Engineer: A leucine on a target loop, side by side with another, marks this site on a thioredoxin-dependent peroxiredoxin from a Deltaproteobacteria bacterium.

The target sequence is: MDYHPFMHLRQGDAAPDFTLSGMPAGAYHLADQRGKVVVLAFYPGDFTPVCTRQLRHYEGQRQRLVSTGATLWAISTDDLELHERMAKSYALSFPLLSDPQGKVASLYGVRGLLGSARRSIFIIDPNGVIRYSKEELLSLSYRSVDDILNALHDSGLVPPGQ

The starting 86-residue minibinder is: DFAEGLALLTPEEQEIIRQGLRLPADDVPEDEKPSAAEMVRYVRQLKAAKKKYPEGSPRRDFLATVIEYLNDLADLQYAEELAAAQ

This is the structural model for those sequences.
């Protein structure tokens, strides 16, 4: 069993590389993002109320993240068909990546006992190093865009003069 | 509201939820709380029940929320059991 609750990658660790299919249709390879900040948002699944609120919040505030130069990728164990329906239903424009066997969630230490990804945020710097991680353990809450922007700022990953 | 959501469900679904909620309950002795394996079983049963309801329906949305919470509890209970086995 690859599951290990409460063990996760820490600030300073190299972010495990991966390639996943996603919506919009295509392949998403983490190493291709070198030179950019990447925000990875793992979430339990499409079409659940908390995940829907989280992803709609990110879409509604997306320009604030884009203005920092950061890329946002959301990852769950749902297949591409469900991701396509989710994106269409809620007009989501940022990528929804499909990890149907939970292998990437396992690499990041966020795969739950029942096989889905636990809700978490990783911020990966331009050199592929994790600068922030947060996992939601006992609440139906999520990191807001304000929380993510604060984490980018505290990590020195926001352009000066904002 | 939790009580309103629970009332939407069948007695069988309600009972599964009540059994899972014994894990965080303050008034349940530790040795009477469900194991991680039992919690996994409850979550799987609720996932199967959820599939019977249309996407976007109040019953399905409520079940999805409860499933997510019980799933988190199962993960935490499993960690407790691993630590206790060391």
């Amino acid at each position: 069993m690859d599951y290990h609750p409460f063990m996760h990658l820490r600030q300073g660790d190299a972010a495990p590389d991966f390639t996943l299919s996603g919506m919009p249709a295509g392949a998403y390879h983490l190493a291709d993002q070198r030179g950019k900040v990447v925000v990875l948002a793992f979430y339990p699944g499409d079409f659940t109320p908390v995940c829907t609120r989280q992803l709609r919040h990110y879409e509604g505030q997306r320009q604030r993240l884009v203005s920092t130069g950061a890329t946002l990728w959301a990852i769950s164990t749902d297949d591409l068909e469900l991701h396509e329906r989710m994106a269409k239903s809620y007009a989501l424009s940022f990528p929804l990546l499909s990890d149907p066997q939970g292998k990437v969630a396992s690499l990041y230490g966020v795969r739950g006992l029942l096989g889905s990804a636990r809700r978490s945020i990783f911020i990966i710097d331009p050199n592929g190093v994790i600068r922030y991680s947060k996992e939601e353990l006992l609440s139906l809450s999520y990191r807001s865009v304000d929380d993510i922007l604060n984490a980018l700022h505290d990590s020195g990953l926001v352009p000066p003069g904002q | 509201d939790f009580a309103e959501g629970l009332a939407l469900l069948t007695p069988e679904e309600q009972e599964i939820i009540r059994q899972g909620l014994r894990l965080p309950a303050d008034d349940v002795p530790e040795d009477e709380k469900p194991s991680a394996a039992e919690m996994v079983r409850y979550v799987r049963q609720l996932k199967a029940a959820k599939k019977k309801y249309p996407e976007g329906s109040p019953r399905r949305d409520f079940l999805a929320t409860v499933i997510e919470y019980l799933n988190d509890l199962a993960d935490l209970q499993y960690a407790e059991e691993l630590a206790a086995a060391q």

Analyst: Every structure and binding verdict here is a prediction from a modelled interface, with nothing measured.

Engineer: Binder V40, on helix 3, rests against target L113 and L114. Does V40E favour binding or disfavour it?

Analyst: Disfavours it, by prediction. No reliable pose emerges, probably because a charge sits poorly against leucines.

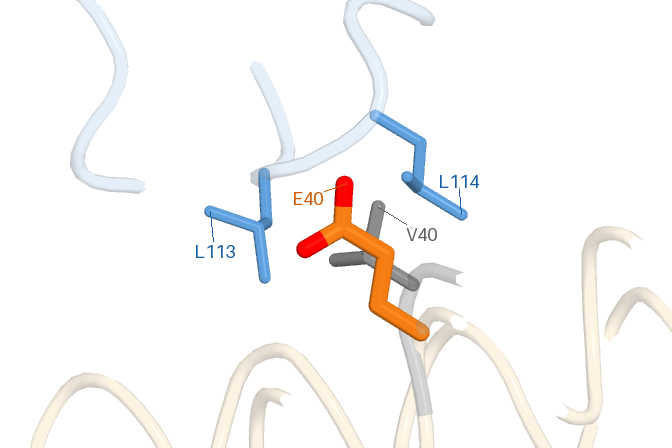
V40E beside target L113 and L114, with the old side chain gray, the new one orange and target residues blue. Only one of the repeated predictions is pictured each time, with dashes for its possible hydrogen bonds; only those that persist from model to model count as bonds in the text.

Engineer: Binder N71, on helix 4, also meets target L114. Comment on whether N71F favours binding.

Analyst: It is predicted to disfavour binding. The complex becomes uncertain; the ring may be too bulky here.

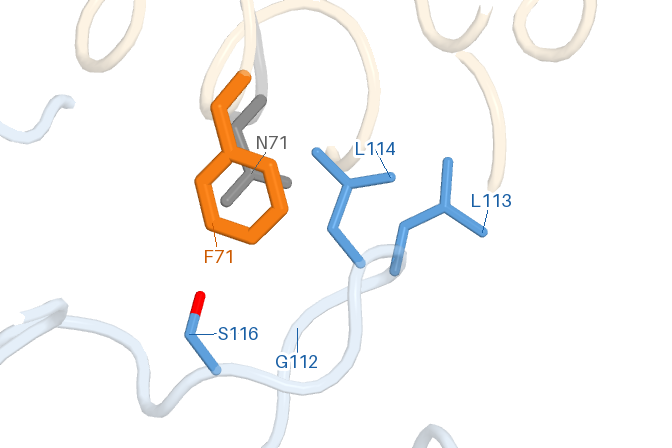
N71F near target G112, L113, L114 and S116.

Engineer: Binder Y78 lies against target M1, Y3 and L113. Would Y78L bind weaker or stronger?

Analyst: Weaker is the prediction, with no dependable pose. Leucine may not span the surface the ring covers.

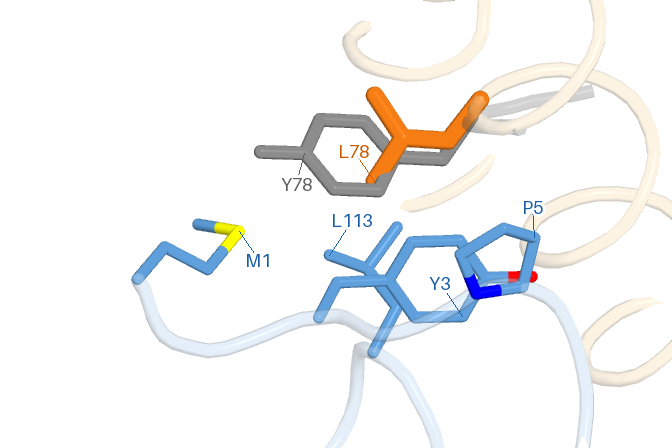
Y78L with target M1, Y3, P5 and L113.

Engineer: Binder A79 contacts target P5 and F6. Does A79L leave binding unchanged?

Analyst: Yes, roughly, as modelled. Leucine only grazes P5. Binder L76 trades target F6 for L137, and binder D75 reaches target R118, so the shifts may cancel. Alanine stays.

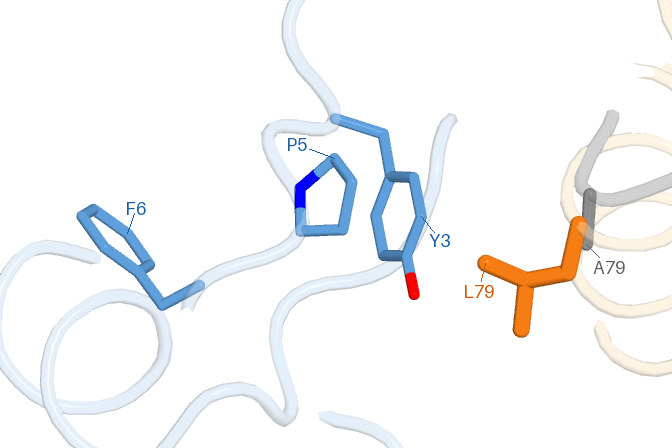
A79L beside target Y3, P5 and F6.

Engineer: Binder K47 just brushes target L114. Quick check on K47Q: gain, loss, or wash?

Analyst: A predicted wash. Glutamine makes no lasting contact, and there seems little to lose.

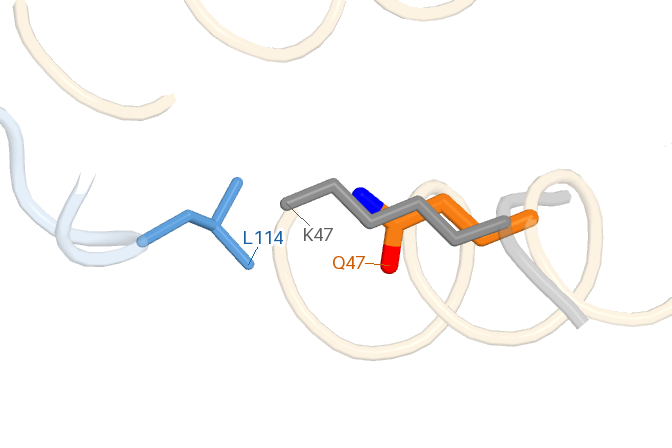
K47Q near target L114.

Engineer: Binder V43 leans on target L114. I'm deciding whether to order V43W. Does it bind better or worse?

Analyst: Worse, by prediction. The binder cannot be placed reliably, perhaps because tryptophan crowds L114. The starting sequence remains the best design so far.

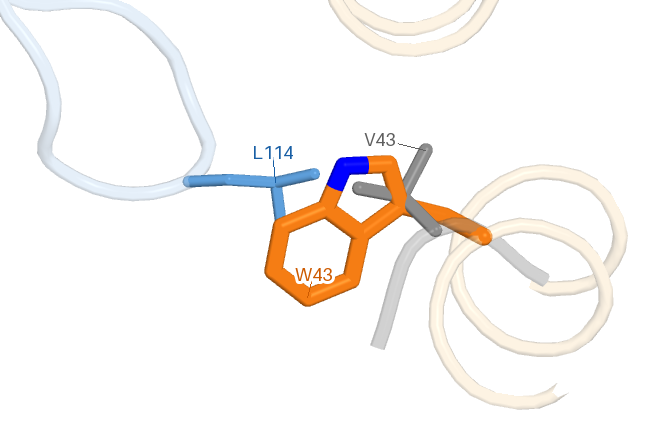
V43W beside target L114.

Engineer: Binder D72 skims target L137 and S139. Does D72N favour binding or disfavour it?

Analyst: Favours it greatly in the predictions. N72 settles against L137 and hydrogen-bonds to its backbone, while binder Y69 gains target L140 and binder L76 gains L137. The likely reason is that an amide can donate a hydrogen bond, which charged aspartate cannot. D72N is carried forward.

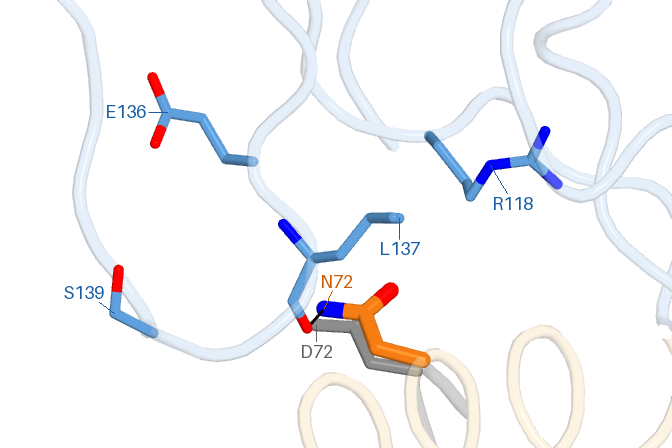
D72N among target R118, E136, L137 and S139.

Engineer: In that design, binder K47 still grazes target L114. Comment on whether K47I favours binding or disfavours it.

Analyst: Neither, as computed, so lysine stays. Like glutamine, isoleucine finds no stable contact, suggesting a peripheral position.

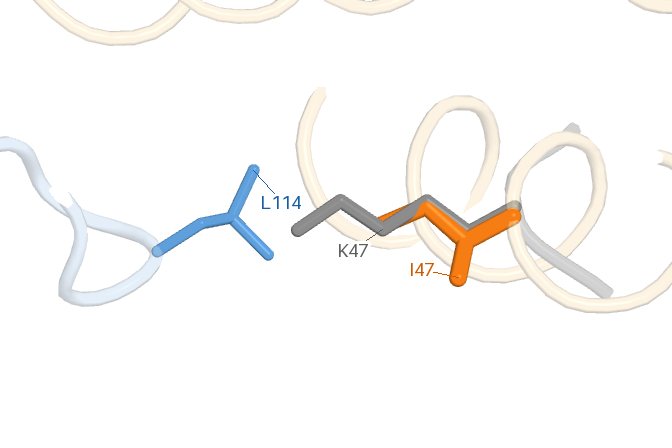
K47I near target L114.

Engineer: Binder N72 has that backbone bond to target L137. Would N72I bind weaker or stronger than the best design so far?

Analyst: Far weaker is the expectation, and no trustworthy pose appears. Isoleucine's side chain, like aspartate's, lacks a donor, which supports the hydrogen-bond explanation.

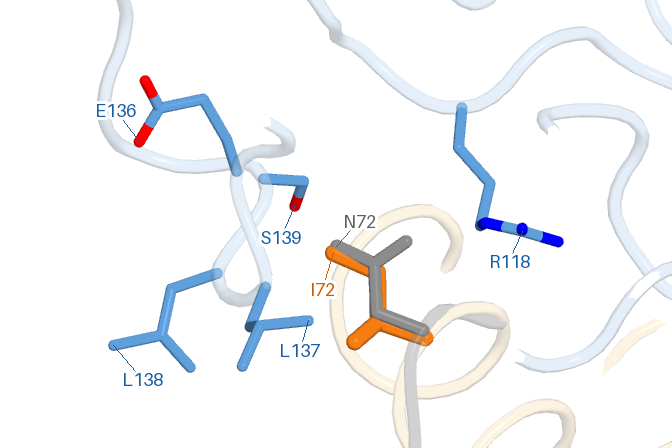
N72I among target R118, E136, L137, L138 and S139.

Engineer: Binder L76 nestles against target F6, L137 and L138. Does L76K leave binding unchanged?

Analyst: No, predicted binding falls sharply. Lysine keeps only L138, and binder N72 loses its bond to L137. A charge probably suits this nonpolar patch badly and unsettles its neighbour.

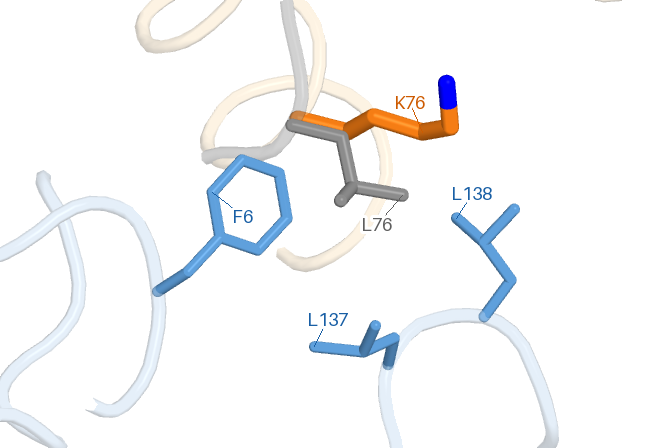
L76K with target F6, L137 and L138.

Engineer: Binder D75 touches target G112, hydrogen-bonds with Y3 and the L113 backbone, and forms a salt bridge with R118. Is D75W a gain, loss, or wash?

Analyst: A large predicted loss, leaving the pose unresolved. Tryptophan cannot replace the charge pairing and probably struggles to fit.

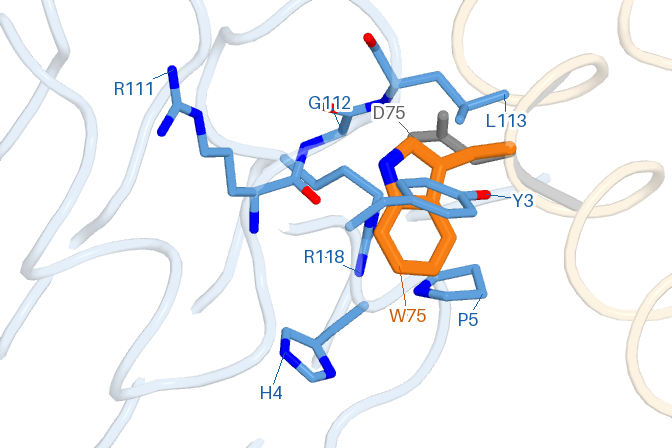
D75W laid onto the earlier design's pose, near target Y3, G112, L113 and R118.

Engineer: Binder E68 lies against target P44 and L140 and forms a salt bridge with R119. If I order E68Q, should I expect better or worse binding?

Analyst: Far worse, as modelled. Glutamine keeps P44 and L140 and hydrogen-bonds to R119, but the salt bridge goes. Binder Y69, L76 and Y78 also lose target L140, L137 and Y3, respectively. With the shape so similar, charge is probably what matters.

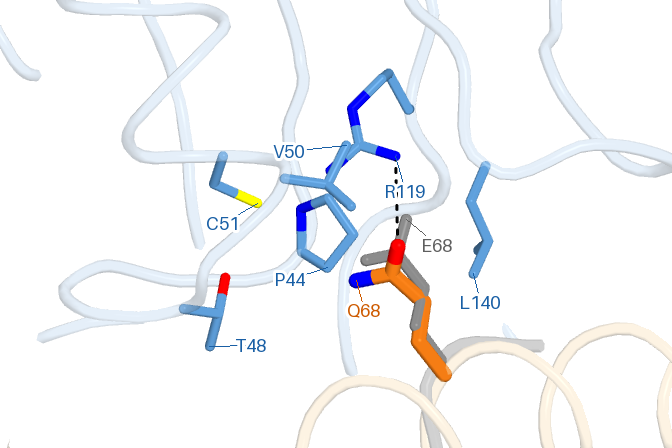
E68Q with target P44, R119 and L140 among the surrounding residues.

Engineer: Binder Y69 rests on target L140. Does Y69T favour binding or disfavour it?

Analyst: Disfavours it, by prediction. Threonine hardly reaches L140, and binder Y78 loses target Y3, although binder A64 gains target T48. The shorter side chain probably covers too little.

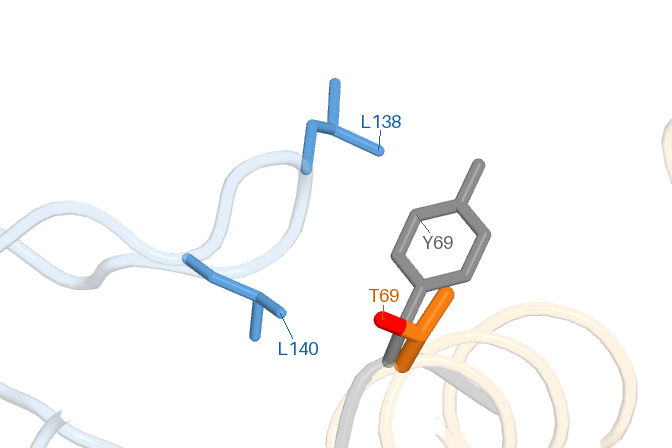
Y69T beside target L138 and L140.

Engineer: Binder N71 still sits against target L114. Comment on whether N71S favours binding.

Analyst: It favours binding in the predictions and is carried forward. Serine only brushes L114, binder R44 loses that leucine, and binder A64 gains target T48. These contacts don't clearly explain the gain, though together with the phenylalanine trial it suggests a small residue fits more easily.

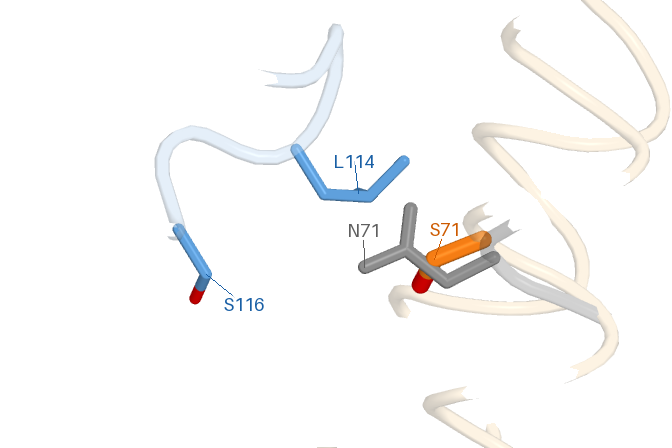
N71S near target L114 and S116.

Engineer: Binder L23, on helix 2, has no persistent target contact. Would L23A bind weaker or stronger?

Analyst: Probably neither; predicted binding is roughly equal. Alanine also stays off the target, presumably the reason, and leucine is kept.

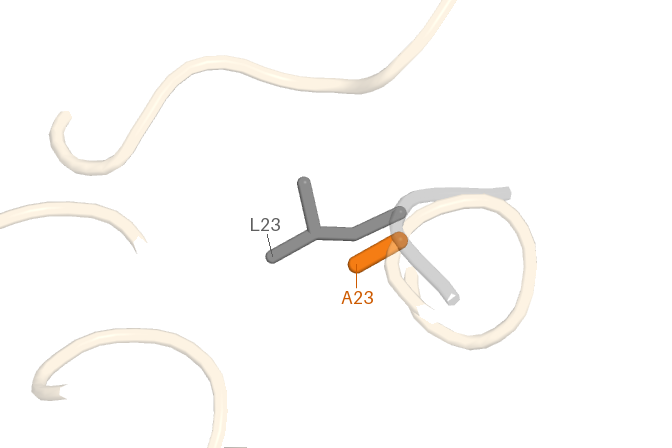
L23A, with no target residue close enough to draw.

Engineer: Which design is best overall?

Analyst: N71S+D72N, which has a confidently modelled interface and is predicted to bind far better than the start.

Its sequence is: DFAEGLALLTPEEQEIIRQGLRLPADDVPEDEKPSAAEMVRYVRQLKAAKKKYPEGSPRRDFLATVIEYLSNLADLQYAEELAAAQ

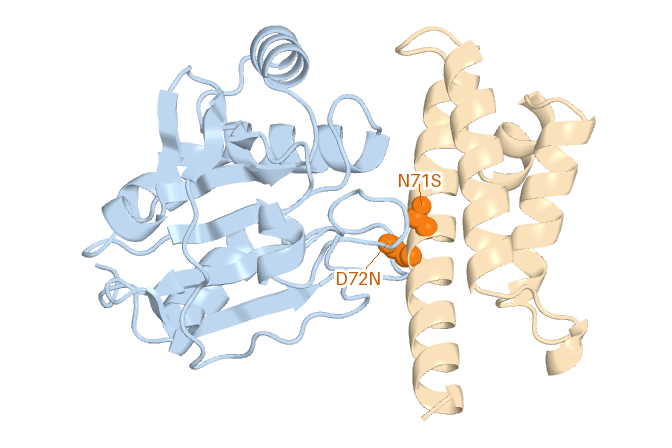
The final complex, with the target pale blue, the binder pale orange and the N71S+D72N side chains as orange spheres.

Engineer: What does this target want from a binder?

Analyst: The predictions favour polar anchors along binder helix 4: an acid at 68 for target R119, asparagine at 72 for the target L137 backbone, and aspartate at 75 for target R118, Y3 and the L113 backbone.

Around these, they favour well-sized nonpolar contacts: binder L76 against target F6, L137 and L138, the binder Y69 ring against target L138 and L140, and the binder Y78 ring against target Y3, P5 and L113. Near target L114, they prefer compact binder residues, with valine at 40 and 43 and serine at 71.

Binder positions 23, 47 and 79 tolerate the edits tried, without predicted gain. The predictions argue against adding charge at 40 or 76, placing large rings at 43, 71 or 75, shrinking 69 or 78, neutralising 68, or removing the hydrogen-bond donor at 72.